A minibinder against an archaeal methyltransferase type 11 domain

The site on this target, a methyltransferase type 11 domain-containing protein from a Thermoplasmata archaeon, posed a mixed chemical problem. Its strands offered hydrophobic side chains to cover and backbone groups to pair with, while the bordering loops carried charges of both signs. The 89-residue binder had to bury the nonpolar surface without stranding the polar groups around it. All structures and outcomes described here were predicted by computer, and none was measured.

Target sequence: MKKKLTNVETICSDCKTGLPDNSIDMVLLYDIFHDLREPTKILEELHRALKSKGILSFSDNHLKEDEIVPQITKGGLFRLSQKGKRIYSFLKNK

Starting binder: MRIKQFQISENLKVVRIYDDNDKLLLRIRAIRDKEDPDEVDIYQEIFDEEALERLISALGGILVFDAFEGENEIHFYDLNNPKKLKEEQ

Co-folded model of the target and the binder:
């Protein structure tokens, strides 16, 4: 069986990734947001780790379209950049 | 899932994500500013949103991408359930 990914790390439930500030270019967060215990803290952590032009690529089939954008953009951390059929792209605000 | 990364030039990187049947689902182009290496423009091209969503969500966490720093690796992070972080070798 072929390897899928290498260098996989466990992230504990305290919502910390261990990533340096402003270090990543993109996050793919699909269909798990509805199950997160502390979604606001996760968004804050992702905001911290993303570079200034970084993208949060987001989807969740358990949320309605009119719920997704308000939930990701609340608190001013992210703004909507592109909206697909299922996948939304958000940009990091300052 | 199969991920291939290509450094086209000093400031241009392409990442492609395929499913297990070699179908291309996502292409990411990362363009780094010549004068400010912290300024990276990301262009995302999704070839099948439903298939990509299904493939990535099966990991049970998030996938993060660092185009020019680090070891050109894509990292999986399980933000709720450490036990779901497994089979990625």
């Amino acid at each position: 069986m072929k390897k899928k990914l290498t260098n996989v790390e466990t992230i504990c439930s305290d919502c910390k990734t261990g990533l340096p500030d402003n270090s990543i270019d993109m996050v793919l967060l699909y269909d798990i947001f509805h199950d997160l215990r502390e979604p606001t803290k996760i968004l804050e952590e992702l905001h911290r780790a993303l570079k200034s032009k970084g993208i949060l690529s987001f989807s969740d089939n358990h949320l309605k379209e009119d719920e997704i954008v308000p939930q990701i953009t609340k608190g001013g951390l992210f703004r909507l950049s592109q909206k697909g059929k299922r996948i939304y792209s958000f940009l990091k605000n300052k | 899932m199969r991920i291939k990364q290509f450094q086209i030039s000093e400031n241009l990187k392409v990442v492609r994500i395929y499913d297990d049947n070699d179908k291309l689902l996502l292409r990411i182009r990362a363009i780094r500013d010549k004068e400010d290496p912290d300024e990276v423009d990301i262009y995302q091209e999704i070839f099948d949103e439903e298939a990509l969503e299904r493939l990535i969500s099966a990991l049970g966490g998030i996938l993060v991408f660092d185009a020019f720093e680090g070891e050109n690796e894509i990292h999986f992070y399980d933000l709720n359930n450490p036990k779901k972080l497994k089979e990625e070798q």

Candidate 1. Pro82 to Gln and Glu88 to Val, both in the binder's second helix, together ranked about level with the starting design and were not kept. Pro82 had only grazed target Cys12, whereas Gln82 made a backbone hydrogen bond with target Ile11 and also bonded to the backbone of target Ser13. Position 88 had no steady contact in either form. Elsewhere, binder Gln44 lost its hydrogen bond to target Ser57.

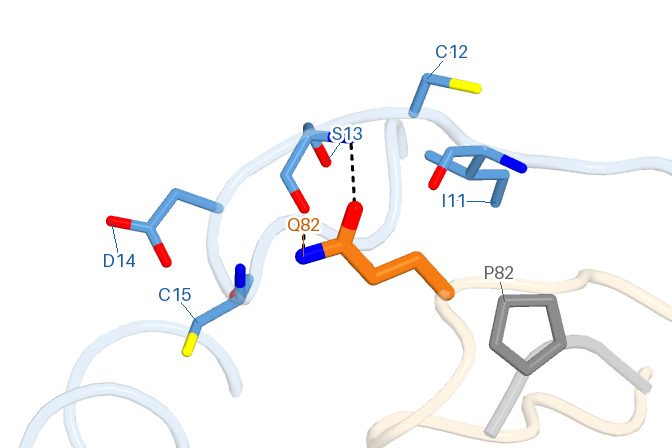
Pro82 to Gln near target Ile11, Cys12 and Ser13, with the old binder laid onto the new pose, the old side chain gray, the new one orange and target residues blue. The close-ups each come from a single predicted structure, whose polar contacts are dashed; the description keeps to bonds found in a majority of the models.

Candidate 2. Gln44 to Leu in the binder's fourth strand, combined with Glu53 to Asp in its first helix, ranked far worse than the starting design. Leu44 still lay against target Met26 but could not make the glutamine's hydrogen bonds to target Ser57 and Ser89. The shorter Asp53 kept the salt bridge to target Arg86 and lost the bonds to target Ser59 and Asn61. The pose shifted, and binder Asp41 lost its salt bridge to target Lys53. Losing polar anchors in both places may have unseated the binder, though the blame could not be divided.

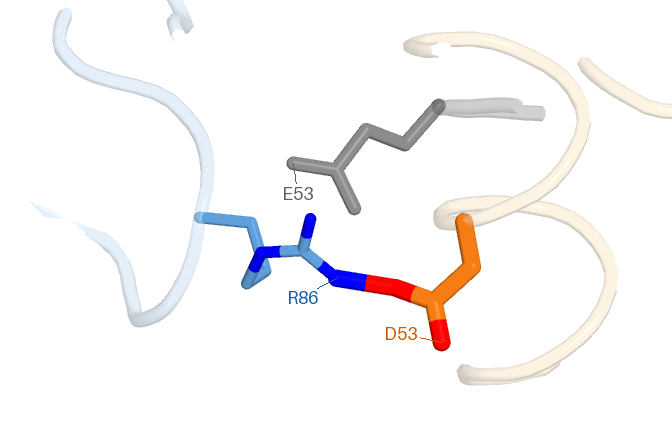
Glu53 to Asp beside target Arg86, with the old binder laid onto the new pose.

Candidate 3. Ile56 to Met in the first helix and Glu87 to Gln in the second were jointly computed to be unfavorable. Methionine covered target Leu28 and Tyr30 just as isoleucine had, position 87 stayed clear of the target, and binder Ser57 even gained a hydrogen bond to target Asp31. These contacts did not explain the decline. A longer, more flexible side chain might have fitted less well at 56, but that substitution was not tested alone.

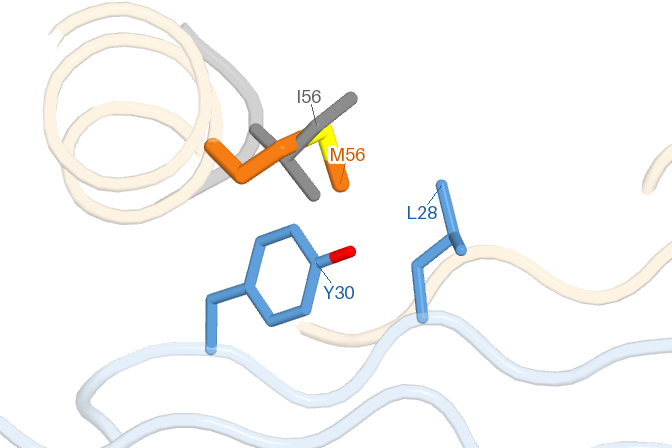
Ile56 to Met beside target Leu28 and Tyr30.

Candidate 4. Asn80 to Lys, in a binder loop, left the ranking essentially unchanged. The asparagine had only brushed target Asp35 and Leu36, while the lysine reached Asp35 and formed a salt bridge. Exposed ion pairs often gain little over contact with water, which may be why this one brought no predicted benefit. The starting design remained the best so far.

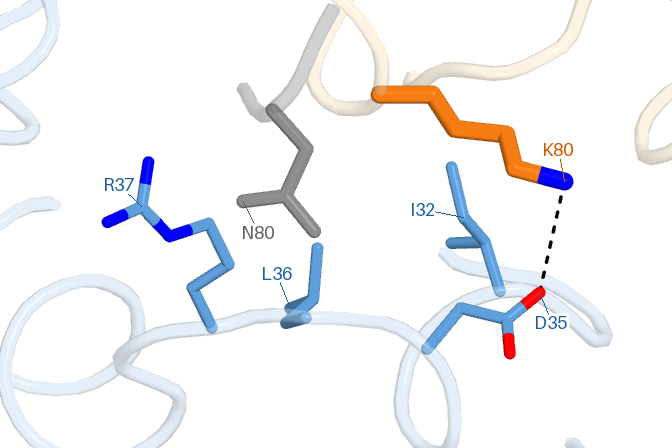
Asn80 to Lys near target Ile32, Asp35, Leu36 and Arg37.

Candidate 5. Leu85 to Ala, in the second helix, was computed to be neutral and was set aside. The leucine had rested on target Thr10, and the alanine made no steady contact. That bit of packing apparently contributed little.

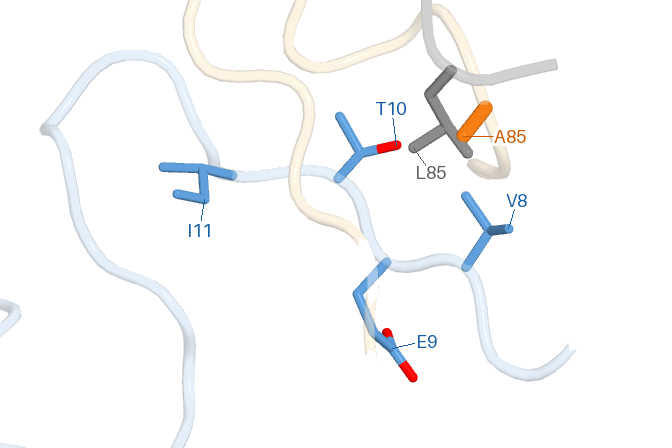
Leu85 to Ala near target Val8, Glu9, Thr10 and Ile11.

Candidate 6. With Gln89 to His at the binder's C-terminus, the design ranked about the same as the start. Neither residue engaged the target. The hydrogen bond from binder Gln44 to target Ser57 disappeared again without evident cost, suggesting that it was dispensable. The histidine was not retained.

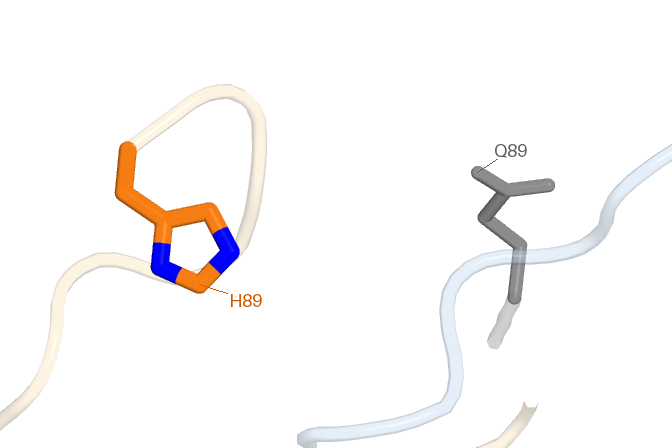
Gln89 to His, with the old binder laid onto the new pose and no target residue close enough to draw.

Candidate 7. Glu49 to Asp, in the first helix, ranked worse than the starting design. The glutamate had nestled against the target loop from Gly84 to Ile87, accepting hydrogen bonds from the backbone of Lys85, Arg86 and Ile87. Aspartate, shorter by a methylene, lost those bonds and instead made a salt bridge with target Lys85. Binder Leu52 also moved from target Tyr30 to Ile87. Since the charge was conserved, the likely cause was reach: the carboxylate no longer met the loop's backbone amides.

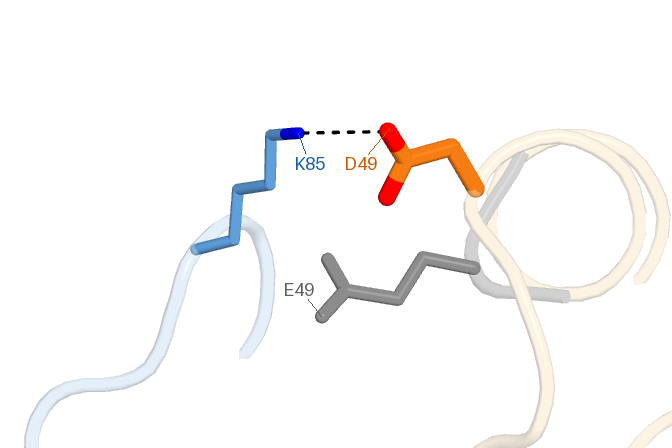
Glu49 to Asp beside target Lys85.

Candidate 8. Asp66 to Arg, in the loop after the fifth strand, and Pro82 to Gly, in the second helix, together ranked better than the start. Asp66 had sat close to the like charge of target Asp25. Arginine removed that pairing and laid its long side chain along target Leu19, Ser23 and Ile24, without a salt bridge. Gly82, like the proline, only grazed target Cys12, while nearby binder Asn80 gained hydrogen bonding with target Arg37. Relief of repulsion and added packing offered a plausible explanation, but a more flexible backbone at 82 could also have helped. Both substitutions were carried forward as the best design so far.

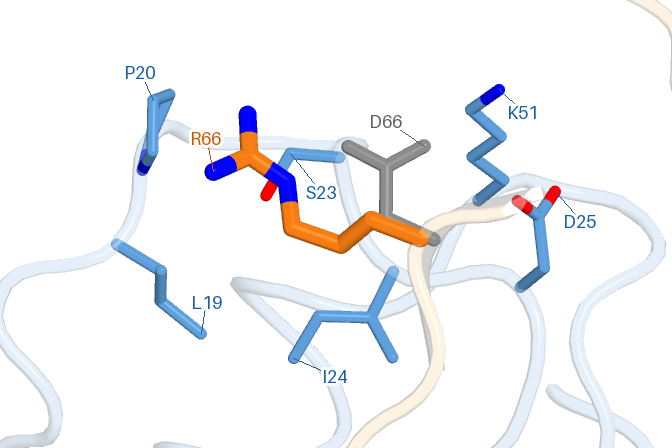
Asp66 to Arg near target Leu19, Ser23, Ile24 and Asp25.

Candidate 9. Phe65 to Met, in the fifth strand, and the adjacent Arg66 to Leu ranked on a par with the best design so far. The pose, however, was different. Leu66 took over the backbone hydrogen bonds that Phe65 had made with target Asp25 and Met26, and Met65 packed against target Leu19, Ile24 and Val27. The strand appeared to have slipped by a residue while preserving its pairing, so this was no simple comparison of side chains. Neither substitution was adopted.

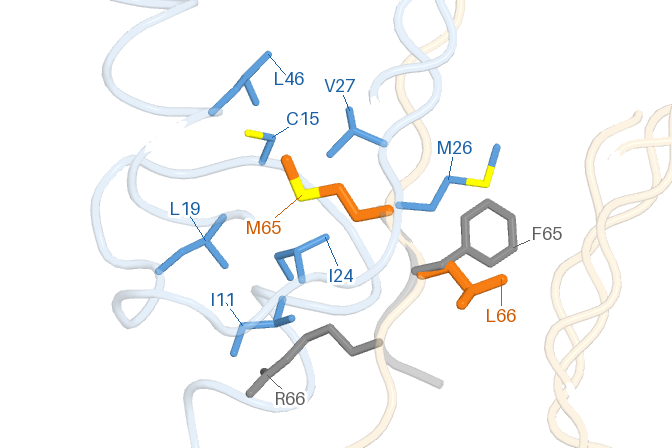
Phe65 to Met and Arg66 to Leu near target Leu19, Ile24, Met26 and Val27.

Candidate 10. Leu79 to Met, in the loop after the sixth strand, made no appreciable difference to the ranking. Methionine kept the leucine's contact with target Ile42 and extended to target Cys15, Lys16 and Thr17, while binder Asn80 lost a backbone hydrogen bond to target Arg37. Touching more of the target did not improve predicted binding, and leucine stayed.

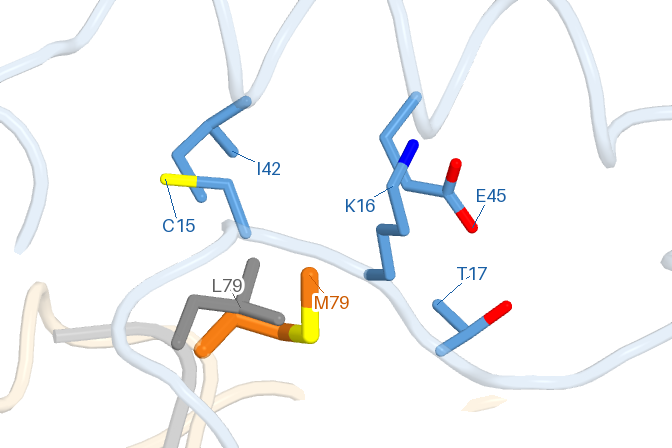
Leu79 to Met among target Cys15, Lys16, Thr17 and Ile42.

Candidate 11. Ile56 to Val was computed to be neutral relative to the best design so far. The smaller side chain still covered target Leu28 and Tyr30, and elsewhere binder His75 and Phe76 gained contacts with target Glu9 and Val8, respectively. Set beside candidate 3, this hinted that a compact, branched residue suited the position. Isoleucine was retained.

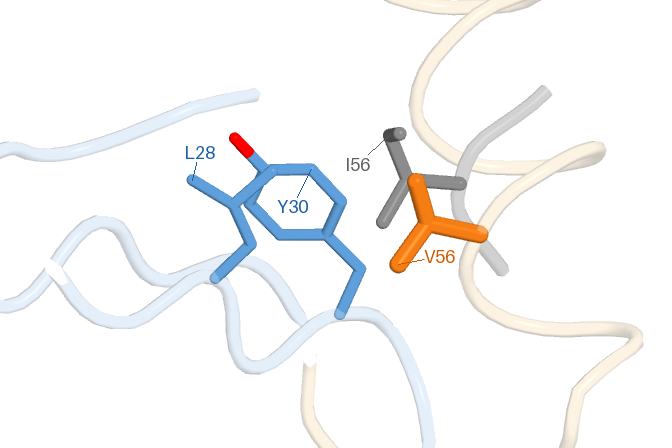
Ile56 to Val beside target Leu28 and Tyr30.

Candidate 12. Ala30 to Phe, in the binder's third strand, was computed to be favorable. Alanine had made no steady contact, but the phenyl ring reached target Asp25 and Met26, and binder Ile42 now packed against Met26 as well. The ring probably filled empty space and buried the methionine more completely. The gain came even though binder Asn80 lost its hydrogen bonding with target Arg37. With Phe30 added to Arg66 and Gly82, this became the best design so far.

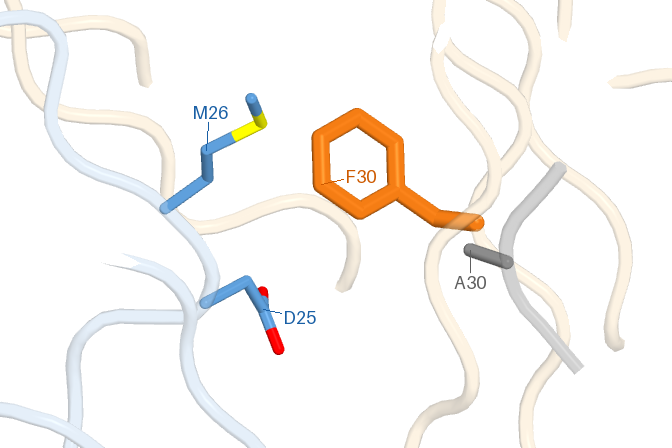
Ala30 to Phe beside target Asp25 and Met26.

Candidate 13. Glu49 to Arg in the first helix, together with Asn72 to Asp in a loop, ranked far worse than the best design so far. Arg49 still touched target Arg86 and Ile87 but lost all of the glutamate's hydrogen bonds to that loop's backbone. An arginine side chain cannot accept such bonds, and it brought positive charge to a loop that already held Lys85 and Arg86. Position 72 made no steady contact before or after. Taken with candidate 7, this pointed to position 49, although the arginine was not tested alone.

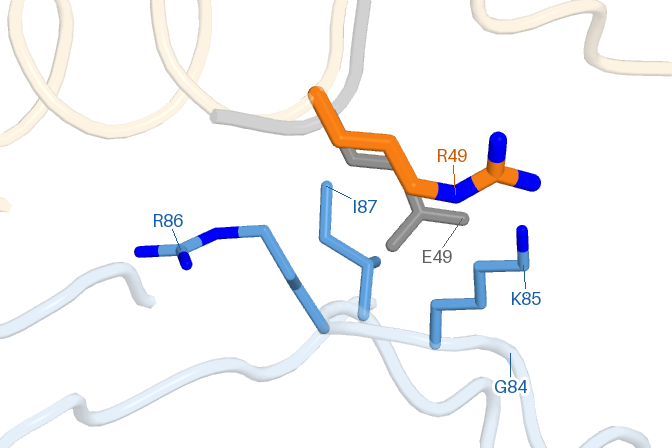
Glu49 to Arg beside target Gly84, Lys85, Arg86 and Ile87.

Candidate 14. Asn80 to Lys, now made on the design carrying Phe30, Arg66 and Gly82, ranked about level with it and was not kept. Neither side chain held a steady contact in this setting. The salt bridge to target Asp35 seen in candidate 4 did not return, further suggesting that it was incidental.

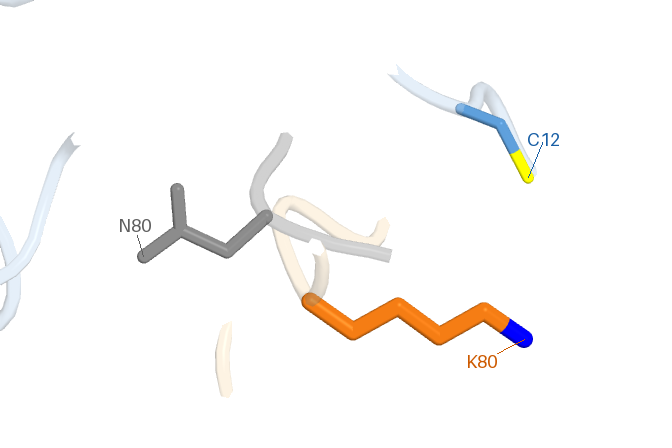
Asn80 to Lys with target Cys12 drawn and the old binder laid onto the new pose.

Candidate 15. The combination of Gln44 to Asp and Asn80 to Leu was computed to be unfavorable. Asp44 remained against target Met26 but lost the hydrogen bond to target Ser89, while Leu80 found a contact with target Ile32. The pose shifted, binder Asp41 lost its salt bridge to target Lys53, and binder Glu49 lost part of its hold on the target loop. The resemblance to candidate 2 suggested that glutamine at 44 helped seat the binder, though a second substitution was present each time.

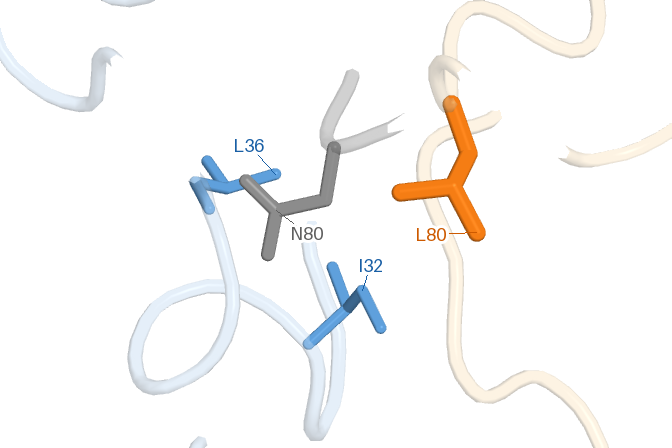
Asn80 to Leu near target Ile32 and Leu36, with the old binder laid onto the new pose.

Candidate 16. Glu53 to Asn ranked neither better nor worse than the best design so far. The glutamate had bonded to target Ser59 and Asn61 and formed a salt bridge with Arg86, but it also lay near the like charge of target Asp31. Asparagine gave up the salt bridge and the Asn61 bond, kept the Ser59 bond, and hydrogen-bonded to Asp31. The pose shifted, taking binder Phe30 and Gln44 off target Met26. Relief of repulsion may have offset these losses; the substitution was not kept.

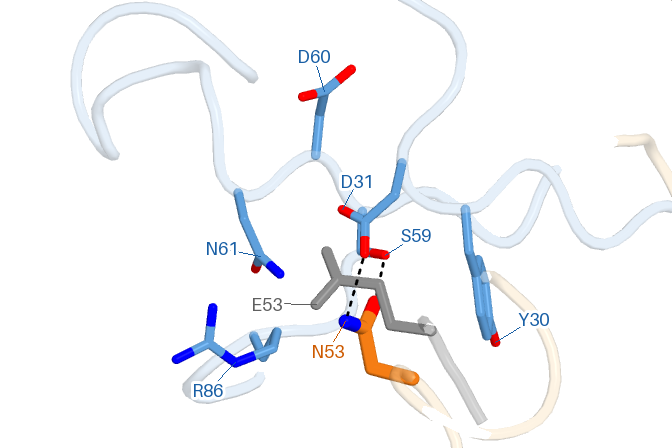
Glu53 to Asn among target Asp31, Ser59, Asn61 and Arg86.

Candidate 17. Glu53 to Ile was likewise computed to be neutral, and glutamate stayed. Isoleucine replaced the polar interactions with packing against target Tyr30, Ser59, Arg86 and Ile87, and removed the negative charge near target Asp31. The glutamate's bonds were thus replaceable, so their loss alone seemed unlikely to explain candidate 2. There, Leu44 or an acid of the wrong length at 53 may have mattered more.

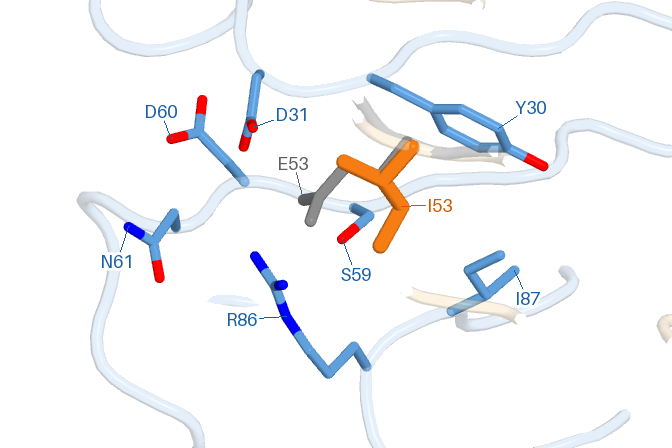
Glu53 to Ile among target Tyr30, Ser59, Arg86 and Ile87.

Candidate 18. Shortening Ile42 to Val, in the binder's fourth strand, left the ranking about where it was. Valine touched the same target residues, Asp25, Met26 and Ile55, and binder Gln44 regained its bond to target Ser57. Either branched side chain seemed sufficient, and isoleucine was retained.

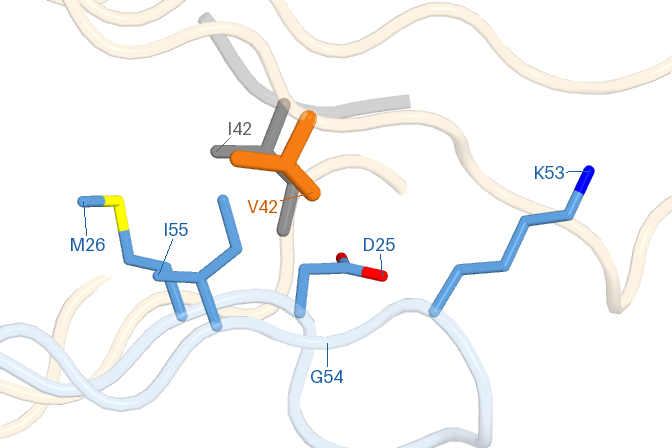
Ile42 to Val near target Asp25, Met26 and Ile55.

Candidate 19. Phe76 to Val, in the sixth strand, ranked about the same as the best design so far and was not adopted. Valine kept the contact with target Val8 but lost the packing on target Thr10 and the backbone hydrogen bonds with target Glu9 and Ile11. That these could go at no clear cost suggested that this edge of the interface was secondary.

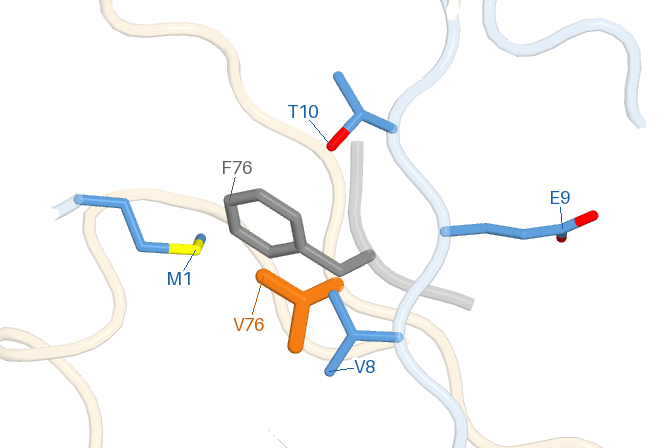
Phe76 to Val near target Val8, Glu9 and Thr10.

The best design overall was candidate 12, which differed from the start by Ala30 to Phe, Asp66 to Arg and Pro82 to Gly. It ranked better than the starting binder, and its interface was predicted with confidence.

Final binder: MRIKQFQISENLKVVRIYDDNDKLLLRIRFIRDKEDPDEVDIYQEIFDEEALERLISALGGILVFRAFEGENEIHFYDLNNGKKLKEEQ

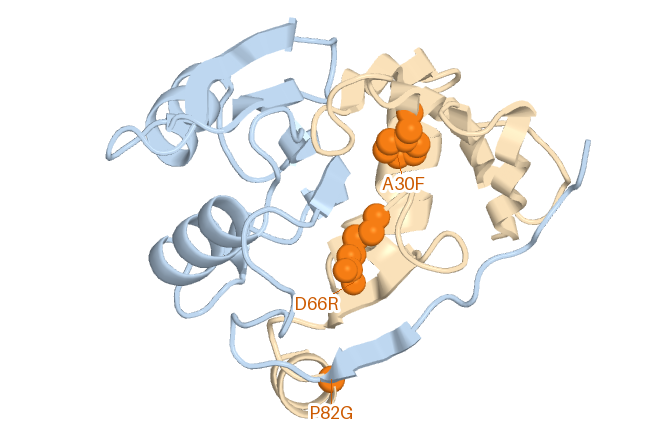
The whole final complex, with the target pale blue, the binder pale orange and the side chains that differ from the start as orange spheres.

The predictions favored a binder that paired its fifth strand, through Leu63 and Phe65, with the target backbone at Asp25, Met26 and Leu28, and covered the adjoining surface with hydrophobic side chains. Around target Met26, they preferred phenylalanine to alanine at binder position 30 and accepted isoleucine or valine at 42. Either branched residue also served at binder position 56, over target Leu28 and Tyr30. The clearest polar requirement was glutamate at binder position 49, long enough to accept hydrogen bonds from the backbone of target Lys85 to Ile87. With less certainty, the predictions favored glutamine at binder position 44, facing target Ser89, and arginine at 66, which arrived together with Gly82.

They argued against shortening or reversing the acid at binder position 49 and, on evidence from paired substitutions only, against leucine or aspartate at 44, methionine at 56 and an acid at 66 beside target Asp25. Binder position 53 accepted glutamate, asparagine or isoleucine, with aspartate left in doubt. Extra contacts from Met79 or Lys80, and the changes tried at 76, 85 and 89, did little for predicted binding.